The target was a bacterial lactoylglutathione lyase.

Target sequence: MIHHVSVGTNDVDRARAFYDPLMALLGYRNVRDYPHSLDYGVTDVVFCVETPVNGERASAGNGVHICFEAADRETVREFYRLALKLGGTDEGAPGTRPNYDAHYYGAFVRDPDGNKIEAVTFVAK

Starting nanobody, numbered sequentially rather than by an antibody scheme: QVQLVESGGGLVQAEGSLRLSCLVSGDISRVRSMGWYRQAPGKQREFVARITIVDITIYADSVRGRFTISKDNSKKTLYLQMGSLQPEDTAVYYCRLDKYGSYWGQGTQVTVSS

Predicted complex (target, then binder):
């Protein structure tokens, strides 16, 4: 089991404006109060957004994406809508993808730093 | 291990109100959200309402404005206040807890007579 994942940002305040509402929708909160990072989880940190420790610019990895489990299809749809409103870009509208899994329902966006993210549910309906 | 027990269901006339409760026993650390689903006879189970640990709420369109979800963390209890009930709200109502997977209650019957 992966304990946590971190992605980079070049603007923590912009990233906070994007991720705070999306993580709240997914059932997470920022569990630490650090000025240079965002640390989301319920109790333990599971997802971080931070400026690189080495002081160089953050970049998105080609072919990398982070998938979040959403509670239901309504949450996947709201994730996509809200992410686009908050400055993300479209990478795949909410929908089923039967070649993945019969119950798959998911959506893809990029955050303002170019990191690709997904929300998915396997809860039927 | 987590267990969910719903209560508060029953028979009510149209336009009436009911308050459902869901008592959670066990470890609720790492719970992301809690919610209500319902299943009418011969239909698939459908989403009703959900509340996150930071009190973000989501409602199905069919219940928005009539139902209110809330929680009391100190009592480990989830609530659904149902108002302006109609016969189409008749269903078994299930509590769901989202904690790295799903936990479900056994359900409580709500019957709305015309």
């Amino acid at each position: 089991m992966i304990h946590h994942v971190s992605v980079g940002t070049n603007d923590v305040d912009r990233a906070r404006a994007f991720y705070d509402p999306l993580m709240a929708l997914l059932g997470y909160r920022n569990v630490r109060d650090y000025p240079h990072s965002l640390d989301y989880g319920v109790t333990d940190v599971v997802f971080c957004v931070e400026t690189p420790v080495n002081g160089e610019r953050a970049s998105a990895g080609n072919g990398v994406h982070i998938c979040f489990e959403a509670a239901d299809r309504e949450t996947v749809r709201e994730f996509y809508r809200l992410a686009l409103k908050l400055g993300g870009t479209d990478e795949g509208a909410p929908g089923t993808r039967p070649n993945y899994d019969a119950h798959y329902y998911g959506a893809f966006v990029r955050d303002p730093d170019g990191n690709k993210i997904e929300a998915v549910t396997f809860v039927a309906k | 291990q987590v267990q969910l027990v719903e209560s508060g269901g029953g028979l009510v006339q149209a336009e009436g109100s009911l308050r459902l409760s869901c008592l959670v026993s066990g470890d609720i650390s790492r719970v992301r959200s809690m919610g209500w689903y319902r299943q009418a006879p011969g239909k698939q189970r459908e989403f009703v309402a959900r509340i996150t640990i930071v009190d973000i709420t989501i409602y199905a369109d069919s219940v928005r404005g009539r139902f209110t979800i809330s929680k009391d963390n100190s009592k480990k209890t989830l609530y659904l206040q149902m108002g302006s009930l109609q016969p189409e709200d008749t269903a078994v109502y299930y509590c769901r807890l989202d904690k790295y997977g799903s936990y479900w209650g056994q359900g409580t019957q709500v019957t709305v007579s015309s």

All structures and binding outcomes described here came from computation, and none was measured.

## Step 1: R50S

In the starting design, which served as the first template, the binder's Arg50 in CDR2 formed a salt bridge with the target's Asp72. It also hydrogen-bonded to Thr75 and the Leu25 backbone and lay against Ala71. With R50S under evaluation, the result was a looser predicted binder than the template.

The variant could not be placed reliably on the target, and the change was dropped. Serine is short and uncharged, so it probably could neither reach these partners nor complement the negative charge of Asp72.

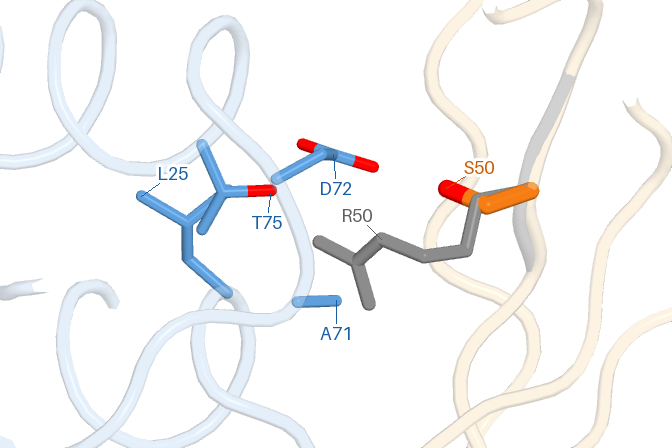
R50S laid onto the template's pose near Leu25, Ala71, Asp72 and Thr75, with the old side chain in gray, the new one in orange and target residues in blue. Dashes in these pictures mark polar contacts in a single prediction; the text counts only contacts that most of the models share.

## Step 2: S33R

The binder's Ser33, in CDR1, only grazed the target's Ala71. Following S33R, the nanobody was expected to bind less tightly than the template, which was kept.

No dependable binding geometry emerged. Arginine is far larger than serine and may have lacked room here, although the faint original contact offered little evidence either way.

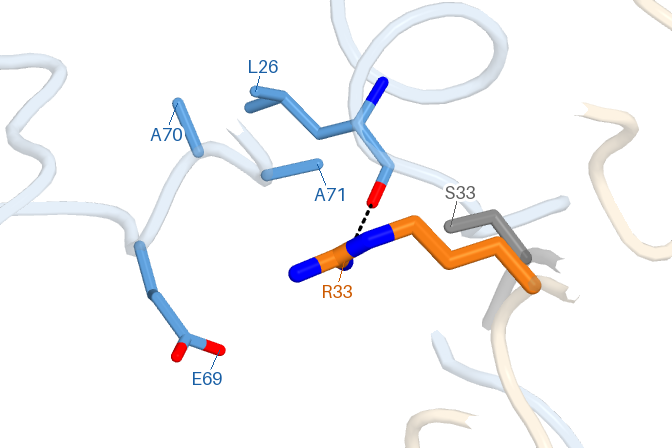
S33R with the target's Leu26, Glu69, Ala70 and Ala71.

## Step 3: R32W+R50Y

This step replaced two binder arginines with aromatic residues. Arg32, in CDR1, rested against the target's Gly27, Tyr28 and Val42 and hydrogen-bonded to Tyr28 and the Glu69 backbone, while Arg50 held the salt bridge to Asp72. The predicted binding outlook for R32W+R50Y was negative, so the template stayed.

The position of the variant on the target was uncertain. Aromatic rings offer plenty of surface, but they probably could not stand in for arginine's charge and flexible array of hydrogen-bond donors. The share of each change could not be separated.

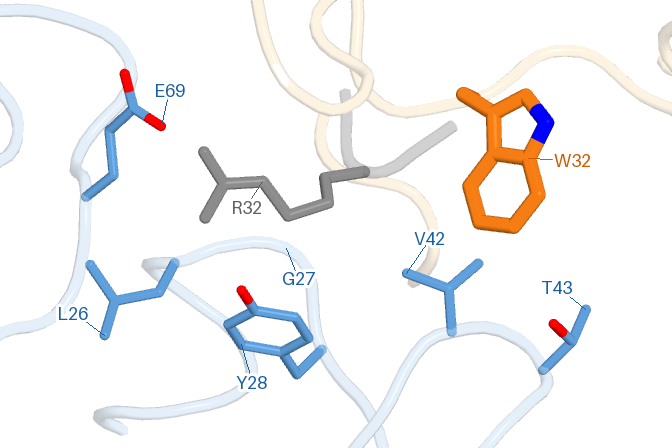
R32W laid onto the template's pose, with the target's Gly27, Tyr28, Val42 and Glu69.

## Step 4: R50F+I58S

Both changes fell in CDR2, where the binder's Arg50 paired with the target's Asp72 and Ile58 leaned on the helix residue Leu25. Benchmarked against the template, R50F+I58S ranked lower for predicted binding and was set aside.

The model did not settle on a trustworthy complex. Phenylalanine put a nonpolar ring where a charged partner had been, and serine removed hydrophobic surface beside a target leucine. Either mismatch could have been responsible.

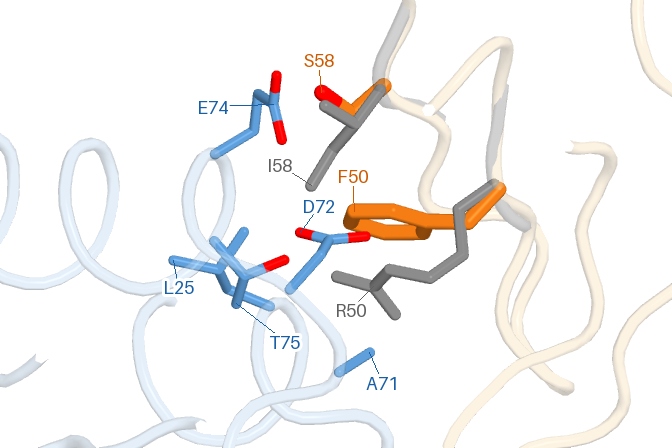
R50F+I58S laid onto the template's pose, with the target's Leu25, Ala71, Asp72, Glu74 and Thr75.

## Step 5: D98E

The binder's Asp98, in CDR3, made only marginal contact with the target's Ala71. In simulations of the complex, the D98E variant bound about as favorably as the template and was not carried forward.

Glu98 sat more fully against Ala71, and the binder's Arg32 gained a hydrogen bond to the target's Leu26 backbone. The extra methylene preserved the charge and apparently fitted, but the added contacts brought no clear predicted benefit.

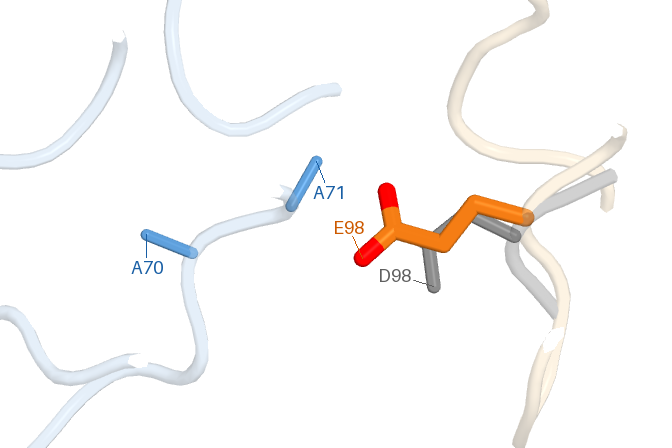
D98E beside the target's Ala70 and Ala71.

## Step 6: V31L+R50L

The binder's Val31, in CDR1, brushed the target's Val42, and Arg50 made its polar contacts with Asp72, Thr75 and the Leu25 backbone. When V31L+R50L was evaluated, it came out as a looser predicted binder than the template and was discarded.

No reliable pose was found. A leucine side chain can form neither a salt bridge nor a hydrogen bond, so the loss of Arg50 was the likelier cause, in line with step 1. The effect of V31L alone remained unknown.

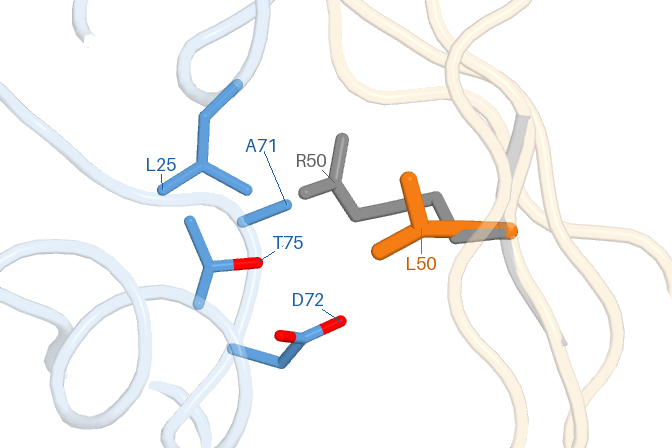
R50L laid onto the template's pose, with the target's Leu25, Ala71, Asp72 and Thr75.

## Step 7: R30F+R32Q

In the binder's CDR1, Arg30 skimmed the target loop at Val42, Thr43 and Asp44, while Arg32 was hydrogen-bonded to Tyr28 and the Glu69 backbone. After R30F+R32Q, the design was predicted to bind less tightly, and the template was unchanged.

Its placement on the target was unresolved. Glutamine can donate hydrogen bonds but is shorter than arginine and neutral, and phenylalanine is an unlikely partner for Asp44. Removing both positive charges from this loop may have been costly.

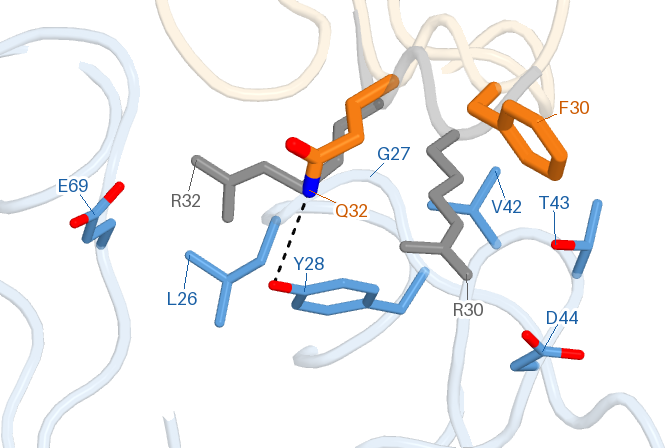
R30F+R32Q with the target's Gly27, Tyr28, Val42, Thr43, Asp44 and Glu69.

## Step 8: R30L+R50L

Leucine replaced both the binder's Arg30, lightly touching the target's Val42 to Asp44, and Arg50, the partner of Asp72. The computed outlook for binding was negative, and R30L+R50L was not kept.

The prediction gave no credible arrangement of the two proteins. Both changes took a positive charge away from the neighborhood of a target aspartate. Since losing Arg50 alone had been unfavorable, this step said little about position 30.

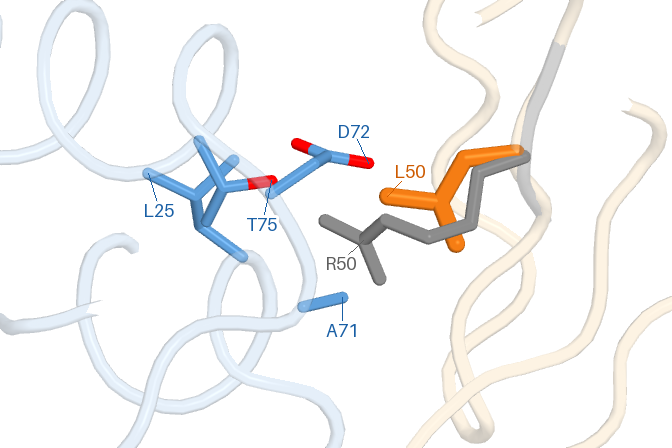
R50L laid onto the template's pose, among the target's Leu25, Ala71, Asp72 and Thr75.

## Step 9: R32S

This change affected only the binder's Arg32, which spanned the target's Gly27, Tyr28, Val42 and Glu69 backbone. Compared with the template, R32S ranked lower for predicted binding and was dropped.

The variant had no well-defined docking position. Here the effect of losing Arg32 was isolated, and it agreed with the tryptophan and glutamine variants. The site seemed to need a long side chain that could lie along the target loops and donate hydrogen bonds from its tip.

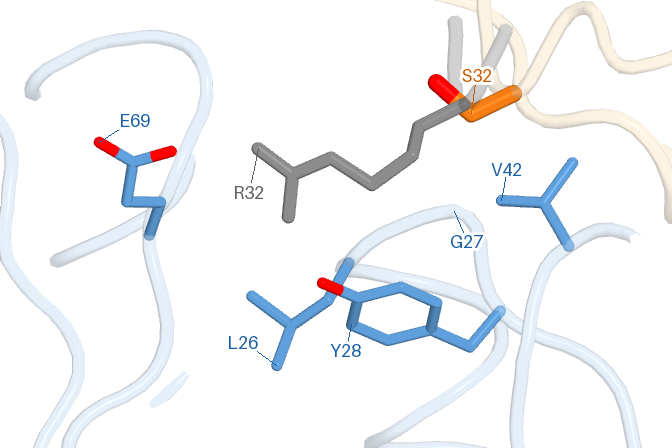
R32S with the target's Leu26, Gly27, Tyr28, Val42 and Glu69.

## Step 10: R96Q+Y100R

In the binder's CDR3, Arg96 hydrogen-bonded to the backbone of the target's Ala71, and Tyr100 had no lasting contact with the target. In the modelled complex, R96Q+Y100R bound far more favorably than the template and became the new template.

Neither Gln96 nor Arg100 touched the target consistently. The binder's Arg32 gained a hydrogen bond to the Leu26 backbone and contact with Glu69, while Arg50 lost its hydrogen bond to Thr75. These shifts did not explain so large a gain, especially as the Leu26 bond had also appeared in step 5. An indirect effect on CDR3 or its neighbors was possible, and neither change could be credited alone.

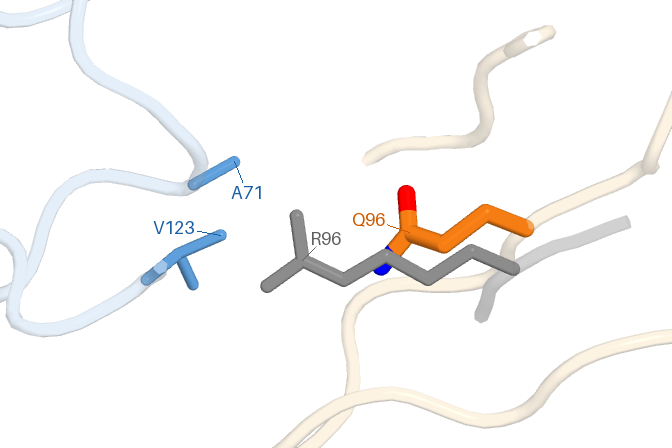
R96Q with the target's Ala71 and Val123.

## Step 11: I53N+I58T

Two CDR2 isoleucines were made polar. In the template, the binder's Ile53 lay against the target's Gly27 and Val42, and Ile58 against Leu25 and Thr75. On evaluation, I53N+I58T was a much looser predicted binder, and the template was retained.

Asn53 stayed against Gly27 and hydrogen-bonded to its backbone but lost Val42, while Thr58 only just reached Leu25 and Glu74. The binder's Arg32 also lost its Leu26 hydrogen bond and its contact with Gly27. The new hydrogen bond apparently could not make up for the lost hydrophobic contact and the disturbance of Arg32.

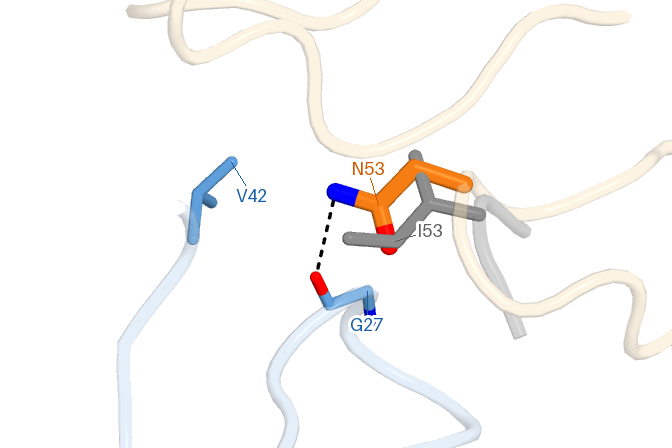
I53N beside the target's Gly27 and Val42.

## Step 12: R50L+I53P

The binder's Arg50 lay against the target's Ala71 and Asp72, keeping the salt bridge, and Ile53 covered Gly27 and Val42. Following R50L+I53P, the nanobody was expected to bind less tightly than the template, so the pair was not adopted.

It docked in a different pose, with Leu50 against the target's Pro35 and His36 and Pro53 against Gly55. Losing the salt bridge and constraining the CDR2 backbone with proline may both have disfavored the original fit.

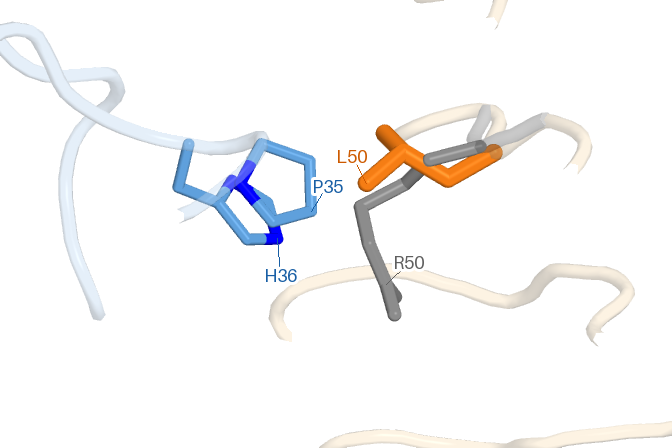
R50L with the target's Pro35 and His36, the template laid onto the variant's pose.

## Step 13: S33D

The binder's Ser33 still had only slight contact with the target's Ala71. For S33D, the predicted binding outlook was strongly negative, and the template stood.

The model could not position this variant with confidence. With arginine and aspartate both unfavorable, the sign of the charge was unlikely to be the whole problem. Position 33 may be too confined for a larger, charged group of either kind.

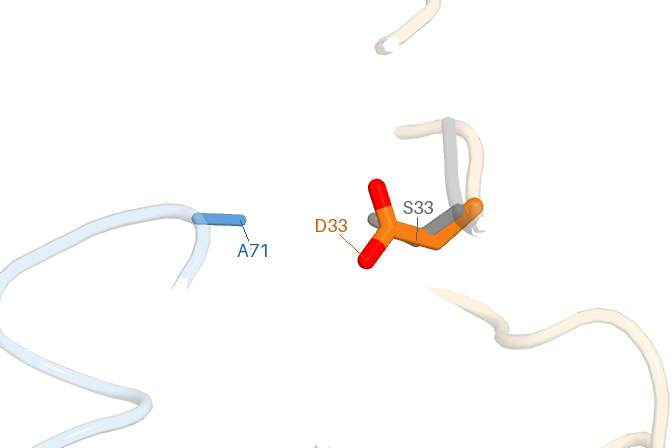
S33D beside the target's Ala71.

## Step 14: S33A+T52L

Alongside Ser33 at the edge of the target's Ala71, this step changed the binder's Thr52 in CDR2, which hydrogen-bonded to the Ala24 backbone and nestled against Leu25 and Gly27. Benchmarked against the template, S33A+T52L ranked far lower for predicted binding and was discarded.

No convincing complex was obtained. Each change removed a hydroxyl, and leucine also added bulk close to the target's backbone. Thr52 had more contact to lose, but a contribution from S33A could not be excluded.

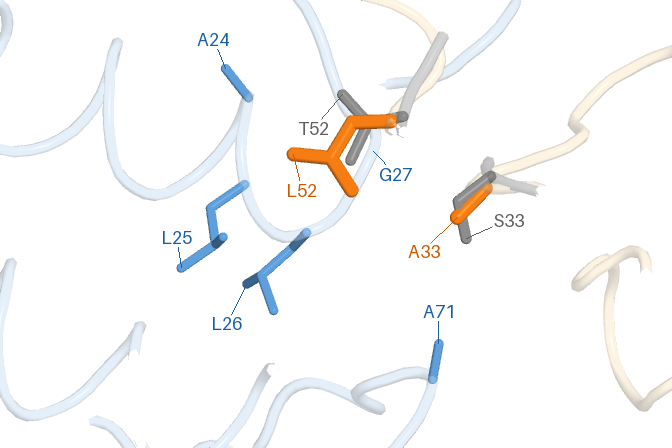
S33A+T52L laid onto the template's pose, with the target's Ala24, Leu25, Gly27 and Ala71.

## Step 15: V54M

The binder's Val54, in CDR2, touched the target's helix residue Ala24 and loop residue Arg29. In simulations, V54M bound far more favorably than the template and replaced it, carrying R96Q+Y100R along.

Met54 had the same partners, and the binder's Arg32 lost its nonpolar contact with Glu69, so the contacts alone did not account for the gain. The longer, flexible methionine may have fitted more closely over Ala24 and the aliphatic part of Arg29.

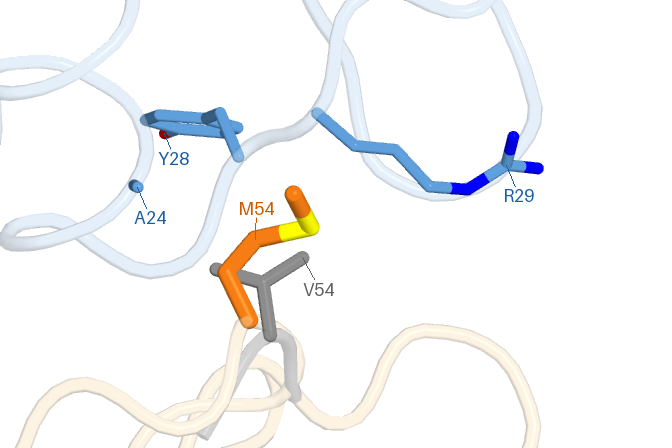
V54M with the target's Ala24, Tyr28 and Arg29.

## Step 16: I56Y

The binder's Ile56, also in CDR2, rested on the target's Ala24 and Leu25. When I56Y was evaluated, it gave a tighter predicted binder and became the template.

Tyr56 kept both contacts and extended to Glu78 and Leu82 on a second helix, hydrogen-bonding to Glu78. The binder's Ile58 also came into contact with Glu78. Tyrosine probably suited this mixed surface because its ring could cover the leucines while its hydroxyl met the carboxylate.

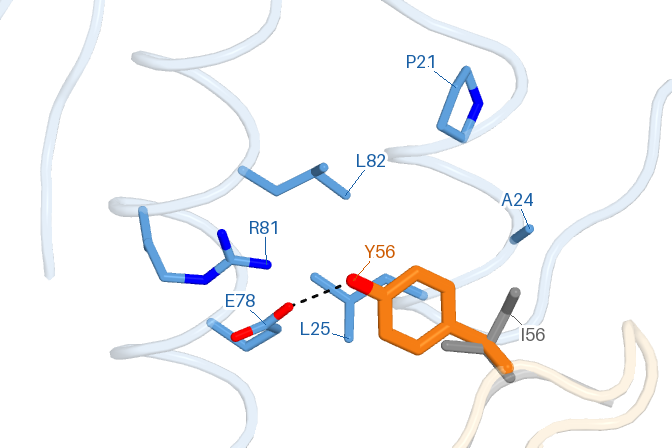
I56Y with the target's Ala24, Leu25, Glu78, Arg81 and Leu82.

## Step 17: T52M

The binder's Thr52 was hydrogen-bonded to the target's Ala24 backbone and tucked against Leu25 and Gly27. After T52M, the design was predicted to bind much less tightly, and the change was rejected.

Met52 touched Ala24 and Leu25 but lost the hydrogen bond and Gly27. Nearby, the binder's Ile53 picked up Tyr28 and Arg29, and Tyr56 lost Ala24, suggesting that CDR2 had shifted. Together with step 14, this pointed to a need for a small, hydrogen-bonding side chain.

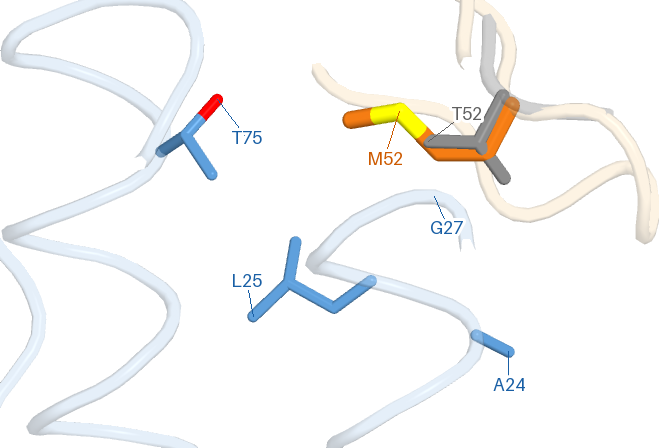
T52M with the target's Ala24, Leu25, Gly27 and Thr75.

## Step 18: Y56R

The binder's Tyr56 covered the target's Ala24, Leu25 and Leu82 and both touched and hydrogen-bonded to Glu78. The computed binding outlook for Y56R was strongly negative, so tyrosine stayed.

The variant lacked a reliable pose. Arginine could in principle pair with Glu78, but it probably covered the nonpolar patch less well than tyrosine or isoleucine, and it brought a positive charge near the target's Arg81.

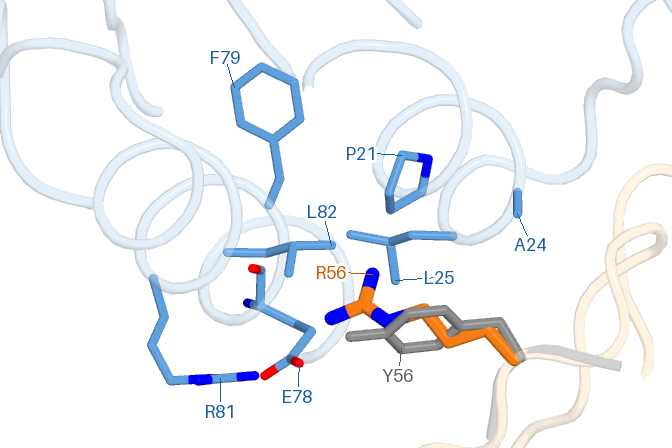
Y56R laid onto the template's pose, with the target's Ala24, Leu25, Glu78, Arg81 and Leu82.

## The resulting design and the target's preferences

The best design was the template from step 16, carrying V54M+I56Y+R96Q+Y100R. It was predicted to bind far better than the start, with a confidently modelled interface.

Final sequence: QVQLVESGGGLVQAEGSLRLSCLVSGDISRVRSMGWYRQAPGKQREFVARITIMDYTIYADSVRGRFTISKDNSKKTLYLQMGSLQPEDTAVYYCQLDKRGSYWGQGTQVTVSS

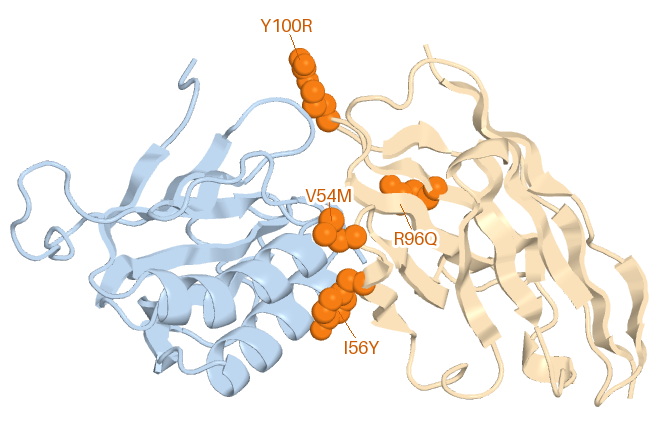
The final complex, with the target in pale blue, the binder in pale orange and side chains that differ from the start as orange spheres.

The predictions favored arginine at binder positions 32 and 50, and every variant that replaced either fared worse. Arg32 lay along the target's Gly27, Tyr28 and Val42, hydrogen-bonding to Tyr28 and the backbones of Leu26 and Glu69, while Arg50 paired with Asp72. In the final model, Arg30 added a salt bridge to Asp44 and a hydrogen bond to Thr43, though it was never changed alone. The untested framework residues Tyr37 and Phe47 also met Asp72.

Around the target's Ala24, Leu25 and Gly27, the predictions favored a largely hydrophobic CDR2: methionine at 54, tyrosine at 56 reaching Glu78 and Leu82, and isoleucines at 53 and 58, which were changed only in combinations. Within that surface, position 52 appeared to need the small, polar threonine. In CDR3, Gln96 and Arg100 were favored as a pair despite having no steady target contact, and position 98 accepted either acidic residue.

The predictions argued against removing Arg32 or Arg50, placing a charge at 33, putting a larger nonpolar residue at 52, making 53 and 58 polar together, or using arginine at 56.